User: How can a small helical protein grip a surface where greasy side chains lie among acidic ones? The target is the SSCRP protein from Fusarium, and the starting design is a 93-residue minibinder.

Target: MKFTALITSLALASSGLAAAIEKRTYDVVLYTCPVPAGQPPTPEAEMAKAYSYACIHSFGCQHSVAPVLVDREFIGDCLNCPMNIPQATDGCILVPQ

Starting binder: MKKKLKELEKLFNKNQDELLEIIKETFGSLTSKEIKEFLSGKGAEESIKIKKKFVKKLRKKFPKAFEIREIKNHFLMLVMKLVIKFLKKKLKQ

Predicted structure:
């Protein structure tokens, strides 16, 4: 595990090669981000930037699809994500696969 | 809640033809450039607009799927998987 993680940081595919790479990525992952009670929703365009950053830089996914506001939740997607993506981050929740 | 998720999955599987028609109505006229922008997170303003239109159509046709938060979120996950698959297939043509 730890030496595999070090090798992965040097050659991004190596850790995924040993254990996780033989497994598939998640093609589409949905994260929902509820608007806090009593607060106005963040503008959708601003949330699109936050989703893109989270998908790509925080979760290690390849791309993001811009979120839309549905019933006071932002519904957005991350594409081609590693299998070890977080269940929750920054008030957003992974929809179980 | 497990029982309701199973019922949702049956509804989703049973109505795939109708879901695909809604997908074609909403996304079928996108150009290859527009599809690439949608799938890459670029052109967010247009992507938001078309995704909002799509969700409106889904709610109109499947209002029961939107009654319970967890069911709605699972439904949208399943449907977005269809959308992404449709768009990727269209890019290859």
């Amino acid at each position: 595990m730890k030496f595999t993680a070090l090798i992965t940081s040097l050659a991004l595919a190596s850790s995924g090669l040993a254990a996780a790479i033989e497994k598939r990525t998640y093609d589409v992952v949905l994260y929902t981000c509820p608007v806090p009670a009593g607060q106005p929703p963040t503008p959708e365009a601003e949330m699109a930037k936050a989703y893109s950053y989270a998908c790509i830089h925080s979760f290690g996914c390849q791309h993001s699809v811009a979120p839309v506001l549905v019933d006071r939740e932002f519904i957005g997607d991350c594409l081609n994500c590693p299998m070890n993506i977080p269940q929750a981050t920054d008030g957003c929740i992974l929809v179980p696969q | 809640m497990k029982k309701k998720l199973k019922e949702l999955e049956k509804l989703f599987n049973k109505n795939q033809d109708e879901l695909l028609e809604i997908i074609k109505e909403t996304f079928g006229s996108l150009t290859s450039k527009e599809i690439k922008e949608f799938l890459s997170g670029k052109g967010a303003e247009e992507s938001i607009k078309i995704k909002k239109k799509f969700v409106k159509k889904l709610r109109k046709k499947f209002p029961k799927a939107f009654e319970i938060r967890e069911i709605k979120n699972h439904f949208l996950m399943l449907v977005m998987k269809l959308v992404i698959k449709f768009l990727k297939k269209k890019l290859k043509q």

Model: It has to cover nonpolar patches without burying unpaired charges. The site is largely strands and loops, with target Val28, Leu30, Val68, Val70, Ile75 and Leu79 near Glu44, Glu73 and Asp77. The binder meets it mainly through helices 2, 3 and 5. All structures and binding outcomes here are computed, not measured. Each mutant is compared with the reference, the best design so far.

User: What do K72H and K88E do in the binder's helix 5?

Model: They bring a large predicted loss. Lys72 forms a salt bridge with target Glu73, which histidine only grazes, and Glu88 gives up a faint contact with target Asn80. Nonpolar contacts elsewhere also disappear. Removing positive charge near an acidic surface may be the cause.

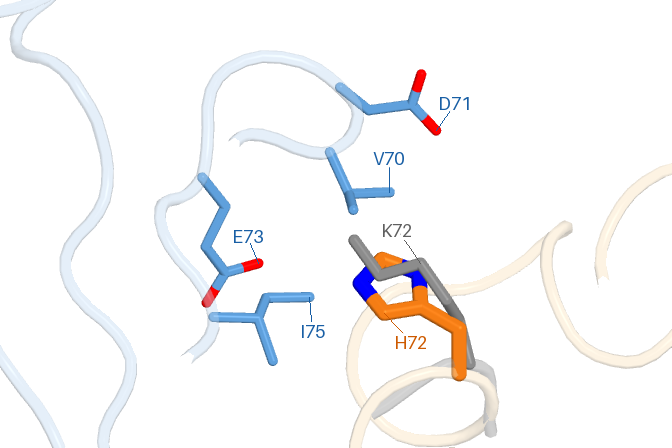
K72H near target Asp71, Glu73 and Ile75, with the old side chain gray, the new one orange and target residues blue. Dashes in these pictures mark polar contacts in a single prediction; some don't hold up in repeat predictions, and the text doesn't count them.

User: And V55I, in helix 3?

Model: Predicted affinity is essentially unchanged. Both side chains rest against target Val70, so the extra carbon finds no new partner. The starting design remains the reference.

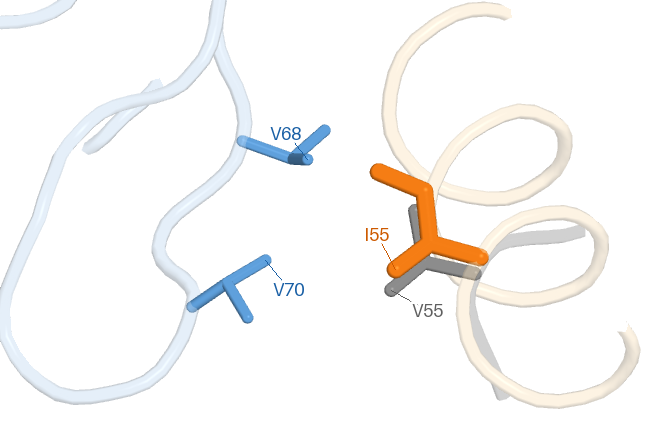
V55I beside target Val68 and Val70.

User: What about R69W, N73D and K88R, all in helix 5?

Model: Predicted affinity falls sharply, and the binder cannot be placed reliably. In the reference, Arg69 pairs with target Glu73 and Asn73 hydrogen-bonds to it. Removing the positive partner while adding an acid could turn attraction into repulsion, though no change is tested separately here.

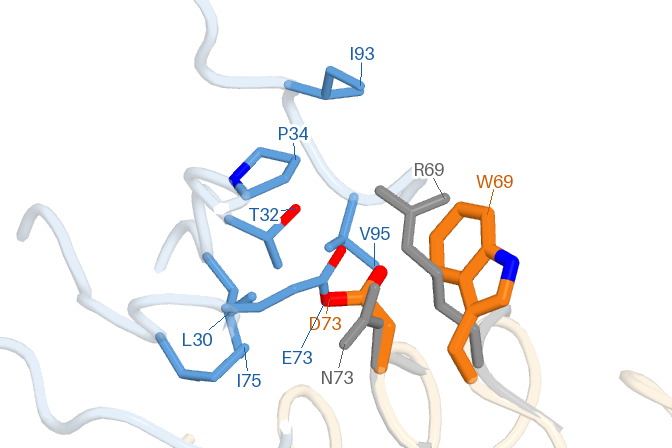
R69W and N73D laid onto the reference pose, near target Thr32, Glu73 and Val95.

User: How do S40T in helix 2 and R59H in helix 3 fare?

Model: They give a predicted gain and become part of the reference. Ser40 only brushes target His63 and Ser64, whereas threonine, with its added methyl, settles against His63. His59 loses arginine's salt bridge to target Asp71, so that bridge seems dispensable, but the credit belongs to the pair.

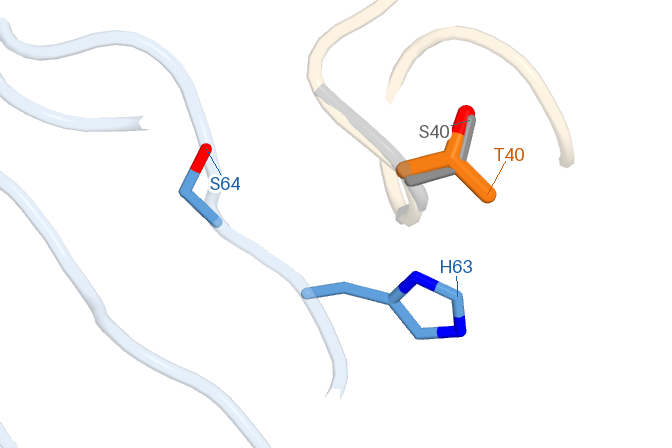
S40T beside target His63 and Ser64.

User: What does M77R do in helix 5?

Model: It is predicted to be harmful. Met77 lies against target Leu30, Val95, Pro96 and Gln97. Arginine hydrogen-bonds to the Gln97 backbone but loses Pro96, and the new bond probably cannot repay placing a charge in a greasy patch.

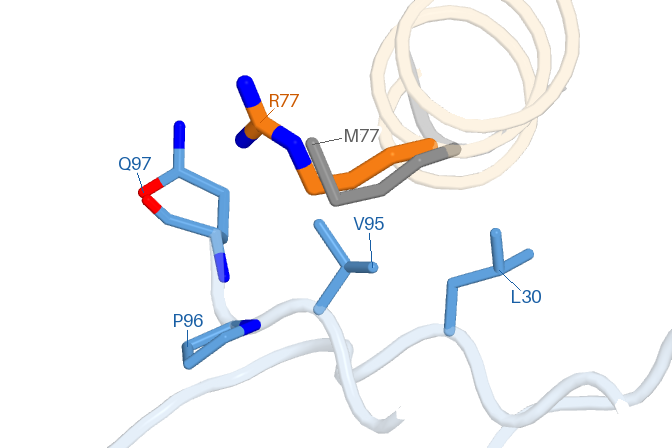
M77R among target Leu30, Val95, Pro96 and Gln97.

User: And L39M in helix 2 with N73Y?

Model: Predicted affinity holds about level, so the reference stays. Methionine, like leucine, only skims the target. Tyr73 keeps asparagine's contact with target Thr32, reaches Leu30 and Ile93, and hydrogen-bonds to Glu73. These added contacts bring no evident benefit.

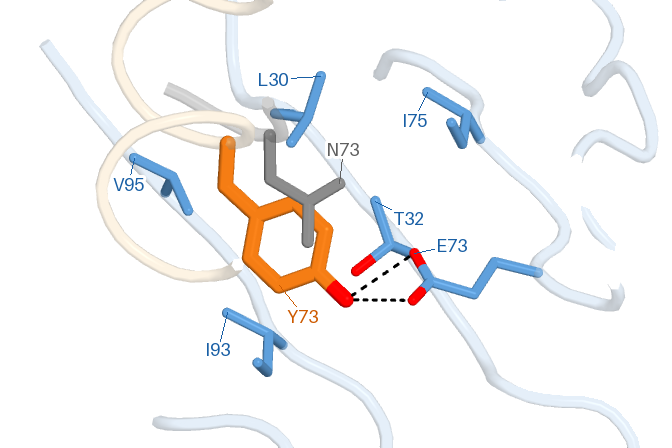
N73Y near target Leu30, Thr32, Glu73 and Ile93.

User: What happens with L39K, K72E and L76N?

Model: The predicted loss is large, with no dependable bound arrangement. Glu72 puts an acid where lysine pairs with target Glu73, and Asn76 replaces the leucine that covers target Ile75 from helix 5. Either could be costly, as could a charge near target Leu79.

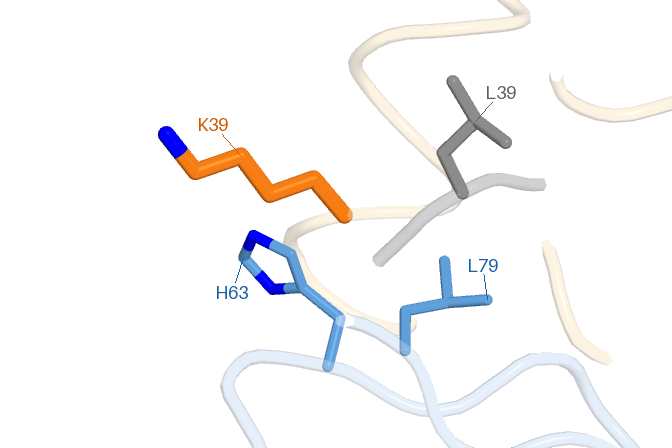
L39K laid onto the reference pose, near target His63 and Leu79.

User: How about R69K with K81Q?

Model: Predicted affinity decreases steeply. Lys69 preserves the salt bridge to target Glu73. Gln81, in helix 5, still touches target Val28 but loses lysine's hydrogen bond to Gln97, and binder Met77 slips off target Pro96. That edge may matter, although these modest differences hardly explain so large a drop.

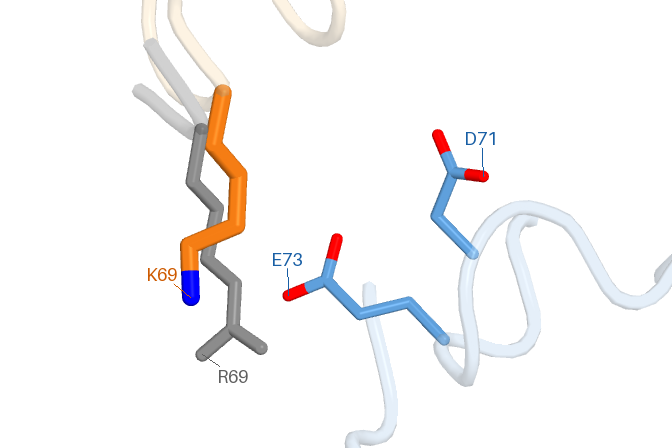
R69K near target Asp71 and Glu73.

User: What about M80Y and I84L, in helix 5?

Model: They are predicted to be very harmful, leaving the binder's position uncertain. In the reference, Met80 lies against target Asp77, and Ile84 against Val28 and Leu79. A rigid ring and a differently branched neighbor may fit this stretch poorly.

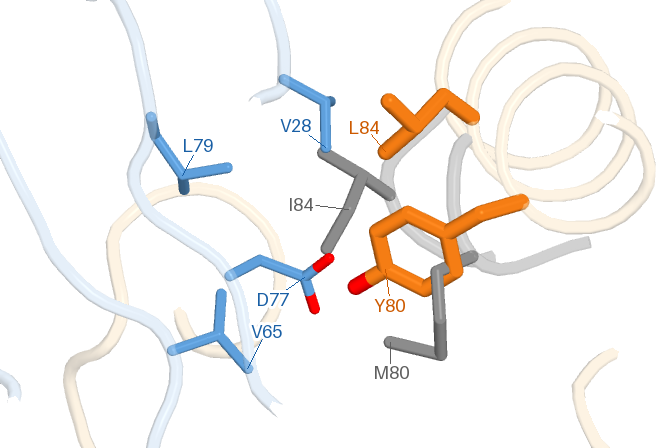
M80Y and I84L near target Val28, Asp77 and Leu79.

User: And L39P, R69E and M77Q?

Model: Predicted affinity drops a long way, and no trustworthy complex emerges. Proline can distort helix 2, Glu69 replaces a partner of target Glu73 with a like charge, and Gln77 brings a polar group to the patch around target Leu30. Their effects cannot be separated.

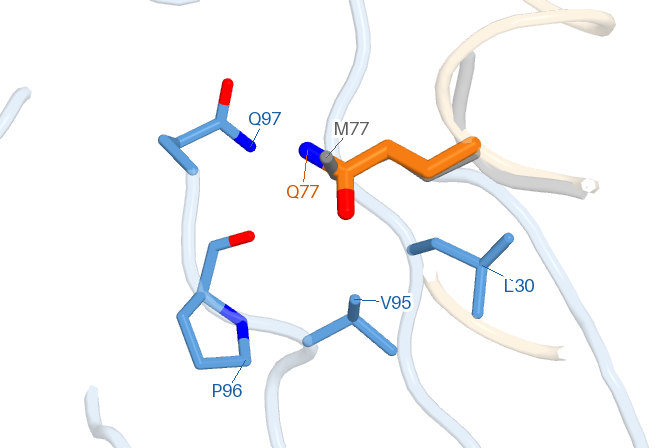
M77Q laid onto the reference pose, near target Leu30, Val95, Pro96 and Gln97.

User: What do T40S, I84L and K88R do together?

Model: The result is a predicted loss. Ser40 trades threonine's contact with target His63 for a backbone hydrogen bond to target Ser52, while Leu84 keeps target Leu79 but loses Val28. Arg88 hydrogen-bonds to target Asn80. Contacts shift elsewhere too, and the lost packing may outweigh the additions.

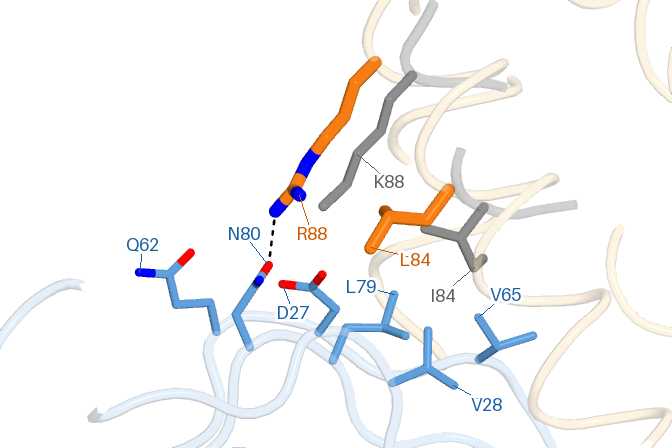
I84L and K88R near target Val28, Leu79 and Asn80.

User: And K88R alone?

Model: Predicted affinity rises, making this the new reference. Lysine only grazes target Asn80, whereas arginine's broad guanidinium group hydrogen-bonds to it and forms a salt bridge with target Asp27. This suggests that the accompanying changes cause the loss in the previous mutant.

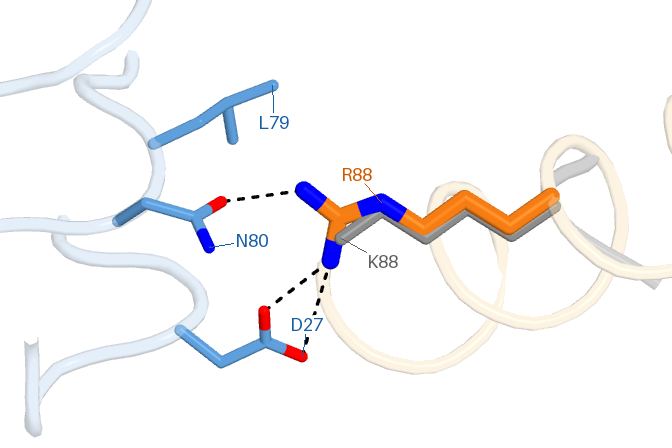
K88R near target Asp27, Leu79 and Asn80.

User: What about I48F in helix 3, with K72M and R88L?

Model: There is a large predicted loss, and the docking becomes unreliable. Nonpolar side chains replace the partners of target Glu73 and Asp27, presumably leaving those acids unsatisfied. Phenylalanine may also crowd the spot where Ile48 meets target Glu44 and Ala66.

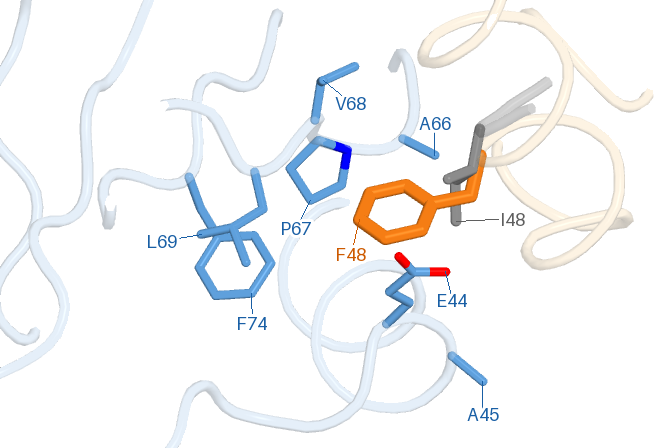
I48F near target Glu44, Ala66 and Val68.

User: How do K52R, V55I and M77L fare?

Model: Predicted affinity increases, and all three enter the reference. Arg52, in helix 3, keeps the salt bridge with target Glu44, and Ile55 now spans target Val68 and Val70. Leu77 exchanges target Pro96 for Val29, while binder His74 gains a hydrogen bond to the Pro96 backbone. A snugger nonpolar fit is plausible, but V55I alone is neutral in the starting design, and no single change can claim the gain.

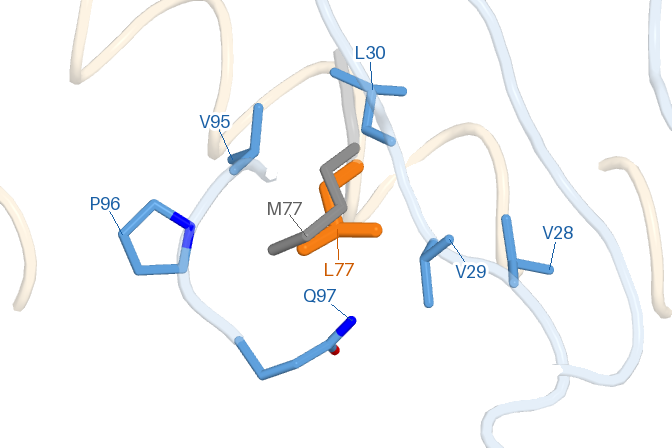
M77L among target Val29, Leu30, Val95 and Gln97.

User: What does R88A do?

Model: Predicted affinity falls. In this reference Arg88 hydrogen-bonds to target Asn80, while alanine makes no lasting contact. Along with K88R, this suggests that the position rewards arginine's reach and hydrogen-bond donors.

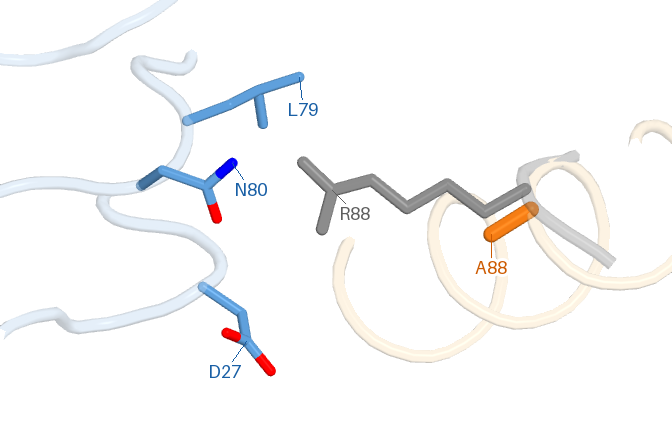
R88A near target Asp27, Leu79 and Asn80.

User: And F38V in helix 2 with K72N?

Model: They are predicted to be strongly harmful. Phe38 covers target Val65, which the smaller valine scarcely reaches, and Asn72 loses the salt bridge to target Glu73. Binder Leu39 and Thr40 lose their packing too, suggesting that helix 2 loosens.

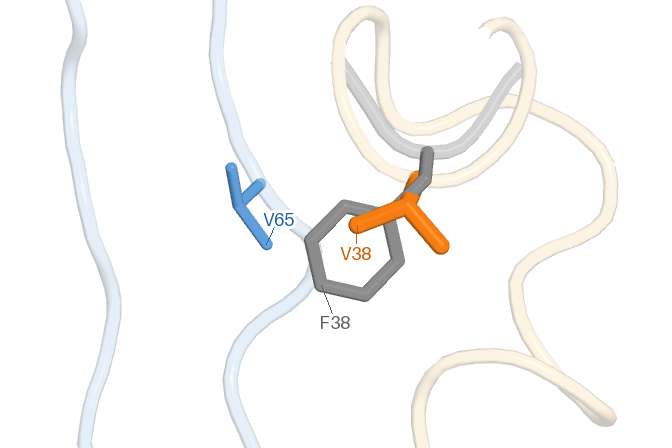
F38V beside target Val65.

User: What about I48V, R52K and L77R?

Model: Together they give a predicted loss. Val48 touches target Val68 instead of Glu44 and Ala66, while Lys52 retains the Glu44 bridge. Arg77 bonds to the backbone of target Pro96, which binder His74 lets go, and loses target Val29. As with M77R, charge seems to suit this patch poorly.

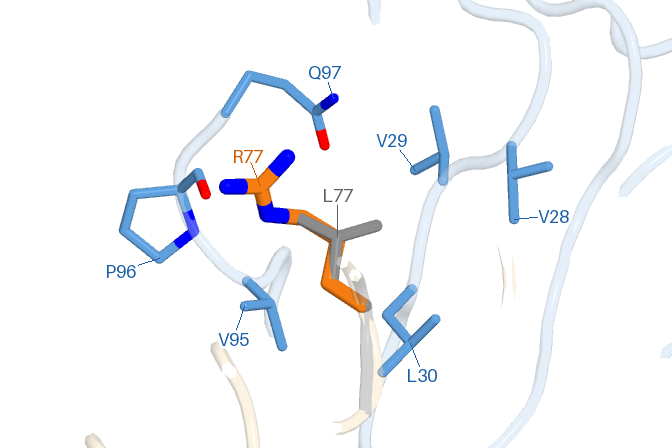
L77R near target Val29, Leu30, Val95 and Pro96.

User: And L39M, L76F and M80L?

Model: Predicted affinity decreases. Met39 and Leu80 keep the contacts with target Leu79 and Asp77, and Phe76 adds target Val70 to Ile75. Binder Lys72 switches from target Glu73 to Asp71, perhaps displaced by the ring, but the contacts do not clearly explain the loss.

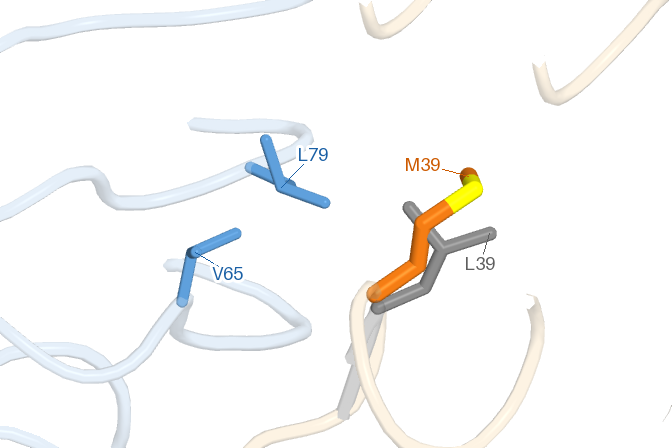
L39M near target Val65 and Leu79.

User: Which design is best overall, and what does this target want?

Model: The best carries S40T, K52R, V55I, R59H, M77L and K88R, a large predicted gain over the start, with a confidently modelled interface.

Final binder: MKKKLKELEKLFNKNQDELLEIIKETFGSLTSKEIKEFLTGKGAEESIKIKRKFIKKLHKKFPKAFEIREIKNHFLLLVMKLVIKFLRKKLKQ

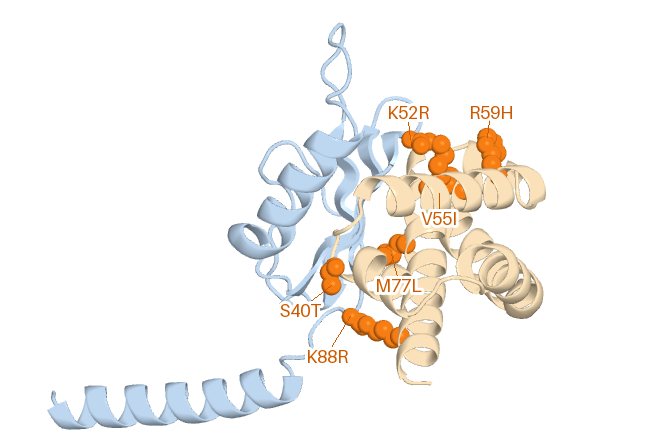
The final complex, with the target pale blue, the binder pale orange and side chains that differ from the start as orange spheres.

The predictions favor a nonpolar center bordered by positive charges. Binder Phe38 covers target Val65, Thr40 meets His63, and Ile48 and Ile55 line the stretch from Ala66 to Val70. In helix 5, Leu76, Leu77, Met80 and Ile84 cover the strands around target Ile75, Leu30, Asp77 and Val28.

Among the charged positions, binder Lys51, which is never varied, pairs with target Asp77, Arg52 with Glu44, and both Arg69 and Lys72 with Glu73. Lys81 hydrogen-bonds to target Gln97, and Arg88 to Asn80.

Single changes give the clearest guidance: the predictions favor arginine at binder position 88 and disfavor it at 77. More tentatively, since the evidence comes from combined changes, they favor keeping Phe38, Lys72, Lys81 and Ile84, and avoiding acids facing target Glu73 or aromatic rings at binder positions 48, 76 and 80.